# Designing a nanobody against an integron gene cassette protein

Target, an integron gene cassette protein from Gammaproteobacteria: MTQDHLLPSDDELYRRVYEIAHYLWDPIGISEHPEAHDEYSGYLVALFGRAKTGDVGAIVEYMKWAETEHMGLSFNRENAERAAKALVAWKHFIDEHA

Starting nanobody, numbered sequentially along the chain: EVQLVESGGGLVRAGGSLRLSCAASLRSSSLEILVMGWFRQDPGKEREFVAAILWDGGSTSYPDSVKGRFTISKDNARNAVYLQMNNLKPEDTAVYYCAVAVLDDETGRFLRYWGQGTQVTVSS

Predicted structure:
Amino acid sequence: MTQDHLLPSDDELYRRVYEIAHYLWDPIGISEHPEAHDEYSGYLVALFGRAKTGDVGAIVEYMKWAETEHMGLSFNRENAERAAKALVAWKHFIDEHA
Amino acid sequence: EVQLVESGGGLVRAGGSLRLSCAASLRSSSLEILVMGWFRQDPGKEREFVAAILWDGGSTSYPDSVKGRFTISKDNARNAVYLQMNNLKPEDTAVYYCAVAVLDDETGRFLRYWGQGTQVTVSS
């Protein structure tokens, strides 16, 4: 898929996904370390795709998997729900066809 | 349901400044503001994103066309946002619409509401 097939709202939403992952979700706690700016890069596409569906539950389940199975952490449900809600809120705000 | 009341538009010369205001009135205690901000629209064109602020934490977003010239801020107590527009150009002429994304905690639904718009005209 070329850049010409992406909606402007998709590009803006992807930028919001990066910011939420790094500064609001941040399960490892690295947001105060600018040198770790790409720590969550491996999760952004999956978060973006789920945010586009508007399904908070799907995002939270993905975050649970990422935190427990991939990062080896205890699941922080309250923070994951906060971040997932923010992702869907941005989707609804930006979506030109909502 | 949400009502948005905009103010602050008008006529200004190029290089000038304007400050727009928008206050949200929430008709139900189940509604939670999540994102609030501004779009603009020229006649015959699609609405263009201008600025937004995330209610939780205050993260802001701007397109390149206004970055550095426009600043969005919020007042949580008044459920309001403000758009400070500096160094205005004729290309900024448009109707500016306030928008808000809310979550209805009772239904779990995300909803977006619009204001009626305020005209900004920048003359050369």
């Amino acid at each position: 898929m070329t850049q010409d097939h992406l909606l402007p709202s998709d590009d803006e939403l992807y930028r919001r996904v990066y910011e939420i992952a790094h500064y609001l979700w941040d399960p490892i706690g690295i947001s105060e370390h600018p040198e770790a700016h790409d720590e969550y890069s491996g999760y952004l596409v999956a978060l973006f795709g789920r945010a586009k569906t508007g399904d908070v539950g799907a995002i939270v389940e993905y975050m649970k998997w990422a935190e427990t199975e991939h990062m080896g952490l205890s699941f922080n449900r309250e923070n994951a729900e906060r971040a997932a809600k923010a992702l869907v809120a941005w989707k609804h705000f930006i979506d030109e066809h909502a | 349901e949400v009502q948005l009341v905009e103010s602050g538009g008008g006529l200004v010369r190029a290089g000038g400044s304007l400050r727009l205001s928008c206050a949200a009135s929430l008709r139900s205690s189940s509604l939670e503001i999540l994102v609030m901000g501004w779009f603009r629209q020229d006649p015959g064109k699609e609405r263009e994103f201008v600025a937004a602020i995330l209610w939780d934490g205050g993260s802001t977003s701007y397109p390149d066309s206004v970055k550095g010239r426009f600043t969005i801020s919020k007042d949580n107590a008044r459920n309001a946002v403000y758009l400070q527009m500096n160094n205005l150009k004729p290309e900024d002429t448009a109707v500016y619409y306030c928008a808000v994304a809310v979550l209805d905690d009772e239904t779990g639904r995300f909803l977006r509401y619009w204001g009626q718009g305020t005209q900004v005209t920048v003359s050369s």

All structures and binding effects here come from computation rather than measurement.

## 1. D56W and A99W

Q: The starting nanobody is the reference. Its D56 (CDR2) forms a salt bridge with target R82, and A99 (CDR3) touches target F93. What if both become tryptophan?

A: Predicted affinity falls. W56 meets target L24 and R82, and W99 meets F93 and E96, but the pose shifts, probably to accommodate their bulk.

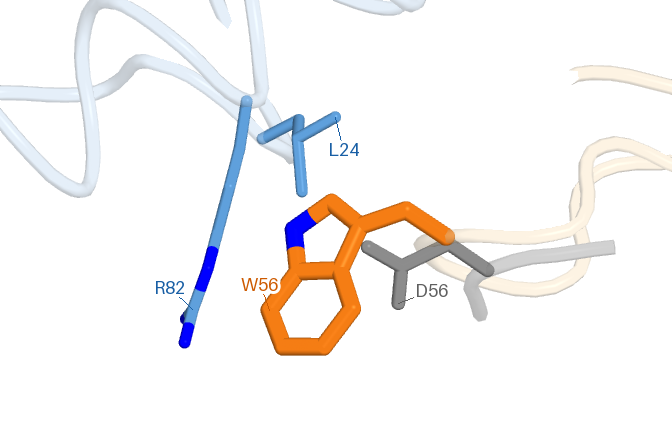
D56W beside target L24 and R82, with the old side chain gray, the new one orange and target residues blue. Only one of the repeated predictions is pictured each time, with dashes for its possible hydrogen bonds; the discussion ignores those that don't recur across predictions.

## 2. A99S and L103S

Q: In CDR3, A99 touches target F93 and L103 lies against target K85. Do serines suit these positions?

A: The mutant is a poorer predicted binder. S99 keeps its contact, but S103 only grazes K85, suggesting a loss of useful nonpolar packing.

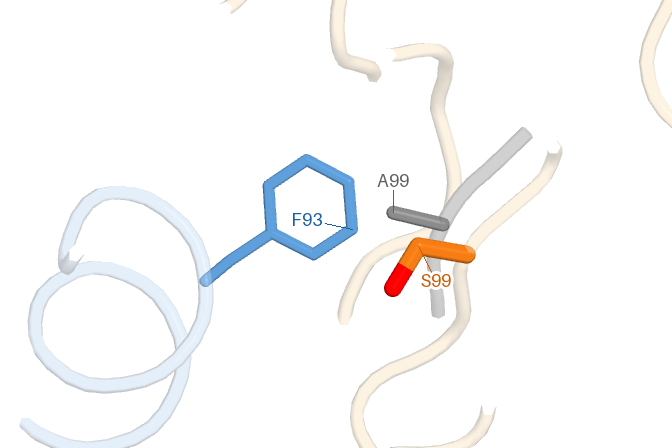
A99S beside target F93.

## 3. L34F and I53R

Q: L34 (CDR1) contacts target K85 and A89, while I53 (CDR2) only brushes target W90. What do these changes do?

A: Predicted affinity is about level, so the reference stays. F34 adds target A86, perhaps offsetting the loss of binder E32's salt bridge to K85. R53 remains peripheral.

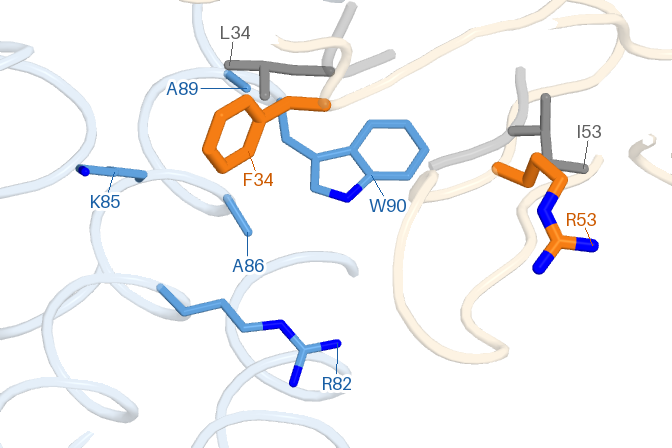
L34F and I53R with target R82, K85, A86, A89 and W90.

## 4. E32D and S61D

Q: E32 (CDR1) pairs with target K85, and S61 (CDR2) hydrogen-bonds to target E12 and R16. How do aspartates fare?

A: The modelled interface deteriorates. The shorter D32 loses K85. D61 gains salt bridges to target R15 and R16 but sits near E12, which may repel it.

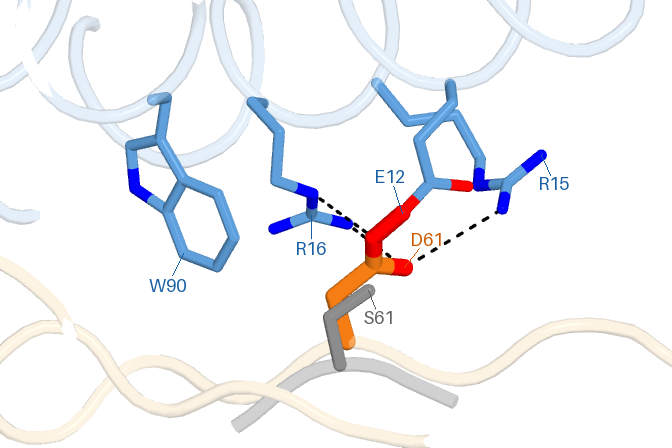
S61D among target E12, R15, R16 and W90.

## 5. I53A and L54A

Q: In CDR2, I53 skims target W90, while L54 rests against target A86 and W90. What happens when both shrink?

A: The mutant underperforms in silico. A53 still skims W90, and A54 keeps W90 but loses A86. Reduced hydrophobic contact is a plausible cause.

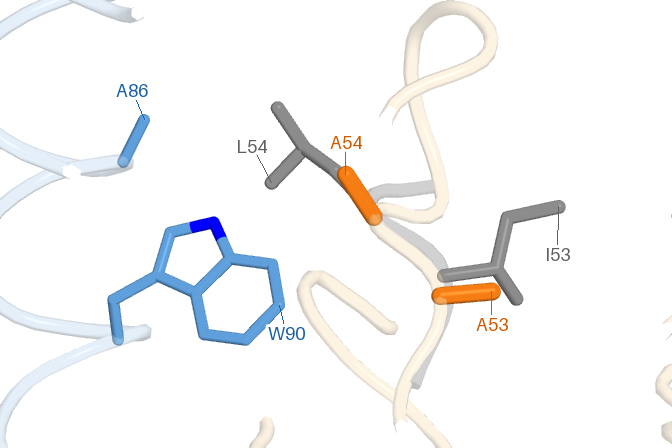
L54A and I53A near target A86 and W90.

## 6. D56Y and T60R

Q: D56 pairs with target R82, and T60 (CDR2) lightly touches target R16 and E19. What do larger side chains bring?

A: Predicted affinity is lower. Neither new residue holds a steady contact, and binder E32 and L34 both lose target K85, which may contribute.

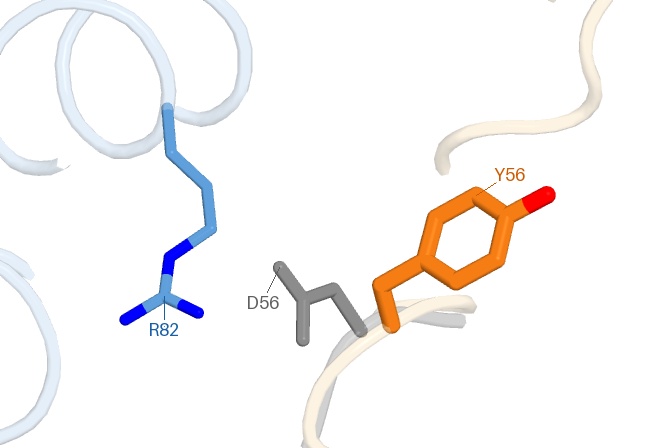
D56Y near target R82.

## 7. F110Y and R112L

Q: In CDR3, F110 nestles among target V56, K85, V88, A89 and H92. R112 lies against target F93 and hydrogen-bonds to the backbone of F93 and D95. How does changing both play out?

A: Predicted affinity falls sharply, and no reliable pose emerges. Leucine cannot make arginine's side-chain hydrogen bonds, though the tyrosine may share the blame.

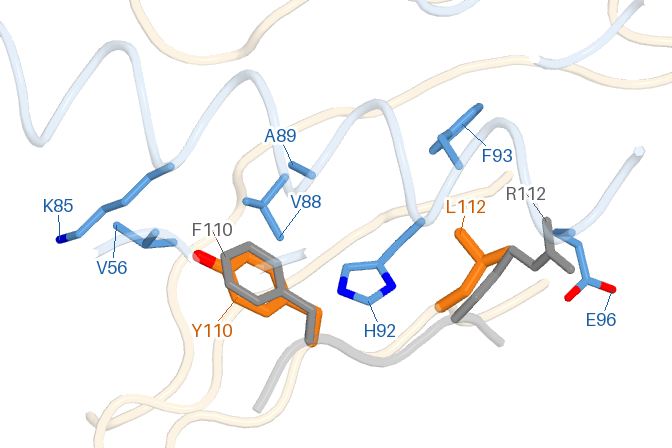
F110Y and R112L with target V56, K85, V88, A89, H92, F93 and E96.

## 8. V35A and D56S

Q: V35 (CDR1) contacts target A89, W90 and F93, and D56 pairs with target R82. What follows from smaller side chains?

A: The mutant is a far poorer predicted binder, with no trustworthy placement. Alanine may underfill the hydrophobic patch, although the changes are not tested separately.

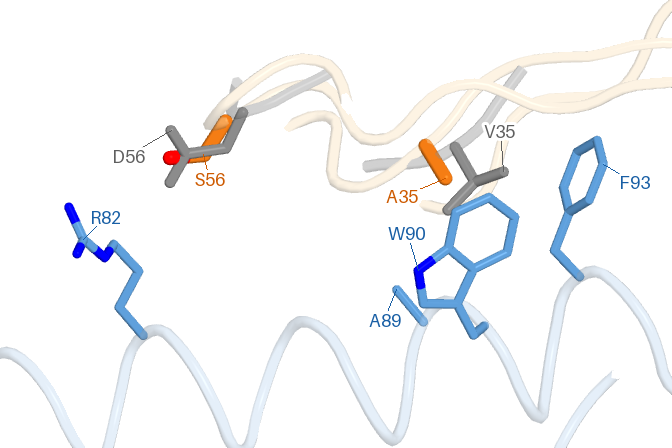
V35A and D56S with target R82, A89, W90 and F93.

## 9. S61Y and R112N

Q: S61 hydrogen-bonds to target E12 and R16, and R112 to the target backbone at F93 and D95. How does this pair fare?

A: The modelled interface deteriorates severely, leaving the pose uncertain. Asparagine may be too short to reach the backbone, and tyrosine may crowd serine's site.

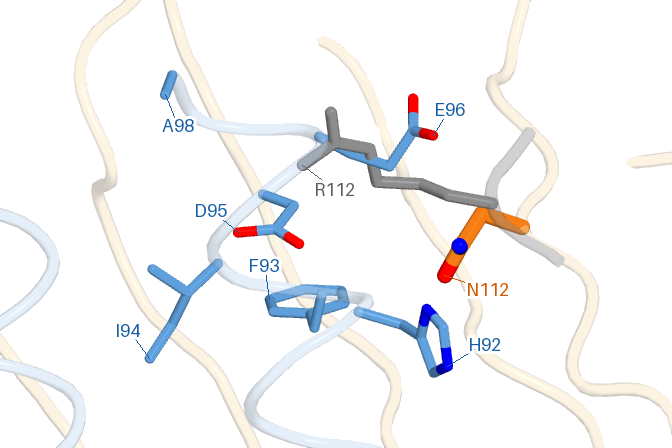
R112N with target H92, F93, I94, D95, E96 and A98.

## 10. L54E and R112F

Q: L54 touches target A86 and W90, while R112 engages target F93 and D95. What do an acid and an aromatic ring do here?

A: Predicted affinity is much lower, without a dependable pose. Glutamate probably suits the nonpolar patch poorly, and phenylalanine's ring cannot replace arginine's hydrogen bonds.

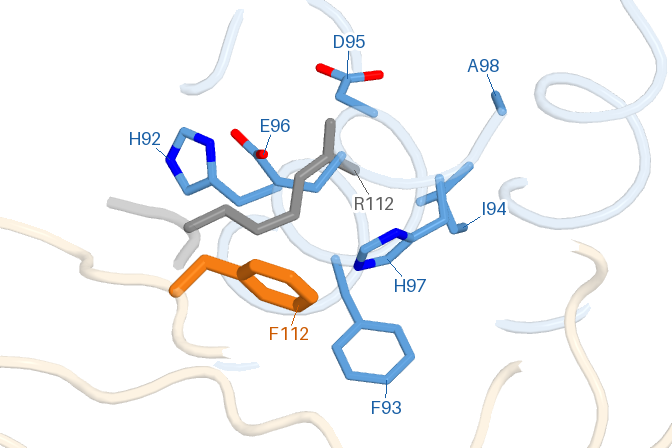
R112F with target H92 through A98.

## 11. V35T and I53M

Q: V35 sits against target A89, W90 and F93, with I53 on the fringe of W90. What is the effect of these changes?

A: The mutant underperforms badly in silico and finds no convincing pose. Threonine resembles valine in shape, so its hydroxyl may be unwelcome here, though M53 could contribute.

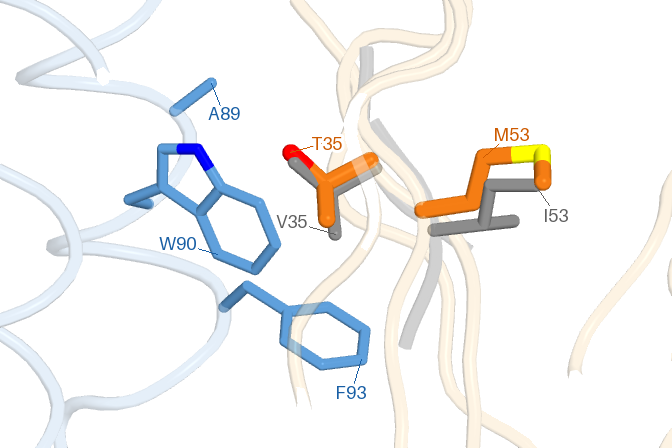
V35T and I53M near target A89, W90 and F93.

## 12. L34E and A101V

Q: L34 touches target K85 and A89, and A101 (CDR3) touches target F93. What comes of adding charge to one and size to the other?

A: Predicted affinity rises, and this mutant becomes the reference. E34 takes over the K85 salt bridge from binder E32, while V101 reaches target A89 and H92 as well as F93. Either charge pairing or fuller packing could account for the gain.

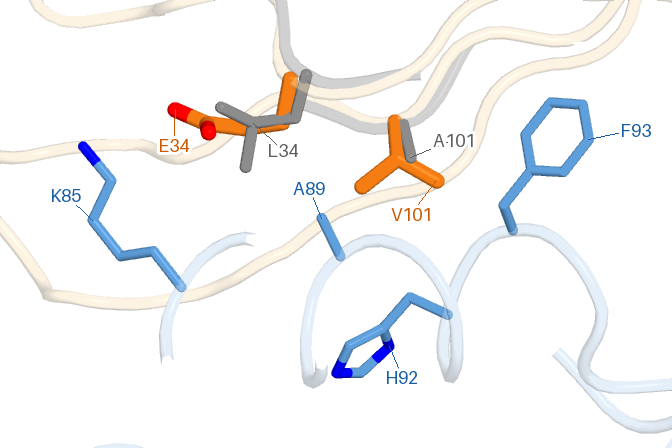
A101V and L34E with target K85, A89, H92 and F93.

## 13. V101I and F110Y

Q: V101 contacts target A89, H92 and F93, and F110 contacts target V56, V88, A89 and H92. What if each grows slightly?

A: Predicted affinity is lower than the reference's. Both keep their partners, and Y110 adds a hydrogen bond to the backbone of target K85. These contacts do not explain the decline.

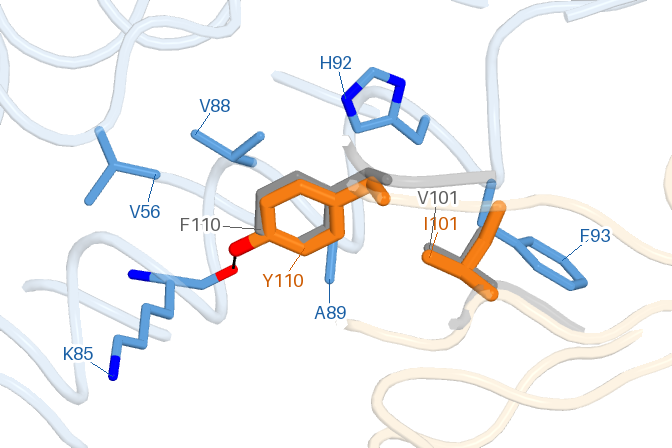
F110Y and V101I with target V56, K85, V88, A89, H92 and F93.

## 14. A52T and L103N

Q: A52 (CDR2) lies against target W90 and F93, and L103 against target K85. How do polar replacements compare?

A: Predicted affinity falls steeply. T52 keeps its partners, but N103 hardly reaches K85, and binder V35 and S61 lose W90. Threonine may be crowding the aromatic patch.

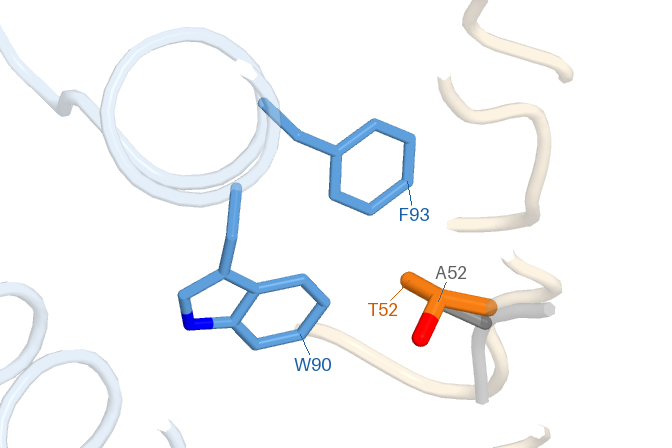
A52T beside target W90 and F93.

## 15. D56L and R112Y

Q: D56 pairs with target R82, and R112 now hydrogen-bonds to the backbone of target H92, F93 and D95. What happens without these charged residues?

A: The mutant is a much poorer predicted binder. L56 touches target L24 and R82, and Y112 touches F93 and E96. The salt bridge and backbone bonds vanish, and the latter probably matter more, since every mutant lacking R112 fares badly.

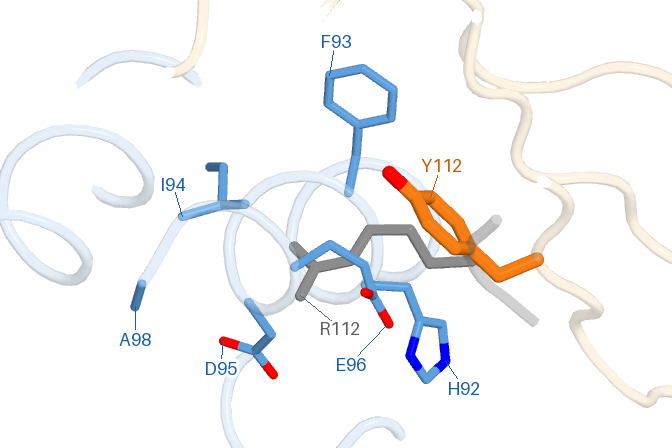
R112Y with target H92, F93, I94, D95, E96 and A98.

## 16. V35L and S59I

Q: V35 contacts target A89, W90 and F93, while S59 (CDR2) has no stable partner in the reference. What do larger aliphatic residues do?

A: The mutant outperforms the reference by a wide margin in silico and replaces it. L35 keeps the same partners, perhaps filling the space better, and I59 gains target Y23 and L24. Extra hydrophobic burial is the likely reason, but neither change can be credited alone.

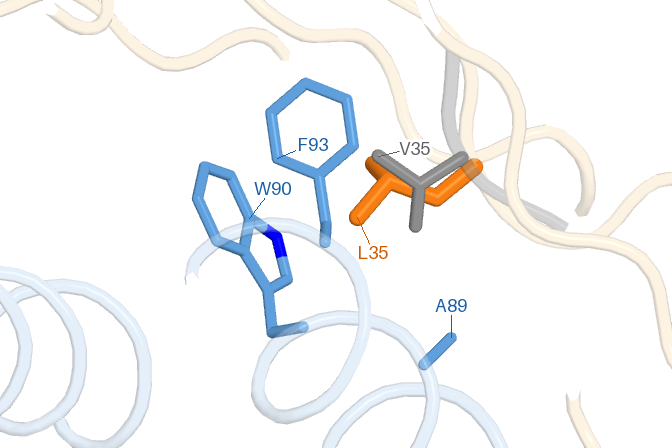
V35L against target A89, W90 and F93.

## 17. D56G and T60E

Q: D56 pairs with target R82, and T60 just grazes target E19. What results from changing both?

A: Predicted affinity is essentially unchanged, and the reference stays. G56 merely brushes target L24, and E60 stays marginal at E19. The R82 salt bridge therefore seems dispensable in this design.

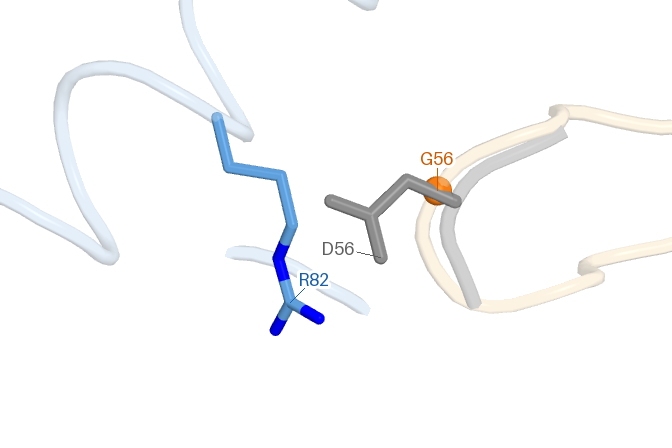
D56G near target R82.

## The resulting design

Mutant 16 is the best overall, carrying L34E, V35L, S59I and A101V. It is a far better predicted binder than the start, and its interface is modelled with confidence.

Final sequence: EVQLVESGGGLVRAGGSLRLSCAASLRSSSLEIELMGWFRQDPGKEREFVAAILWDGGITSYPDSVKGRFTISKDNARNAVYLQMNNLKPEDTAVYYCAVVVLDDETGRFLRYWGQGTQVTVSS

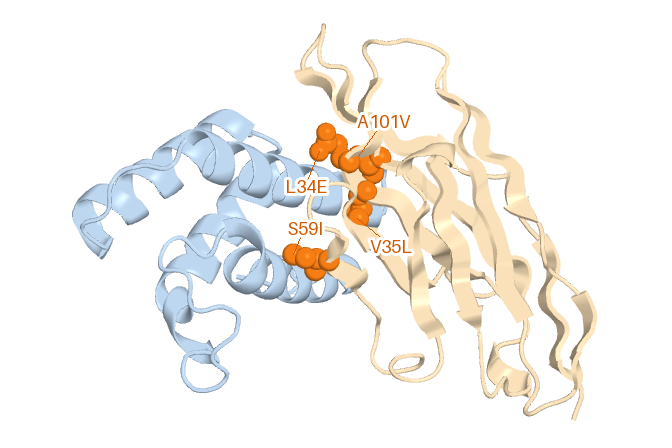
The final complex, with the target pale blue, the binder pale orange and side chains that differ from the start as orange spheres.

## What this target wants

The predictions favor hydrophobic coverage of the target's helical patch at A89, W90 and F93. The binder supplies it through L35, L54 and V101, the small A52 and A99, and framework F39 and F49. Binder F110 extends the contact to target V56, V88 and H92, and I59 to target Y23 and L24.

Among polar residues, they favor arginine at binder position 112, bonded to the target backbone, and serine at 61, bonded to target E19. Salt bridges look less important: D56 can give way to glycine in mutant 17, and E34's link to target K85 is not among the final contacts.

With the caution that all changes come in pairs, the predictions argue against replacing binder R112, shrinking 35 or 54, putting polar residues at 35, 52, 54, 99 or 103, and adding bulk at 56, 99 or 110.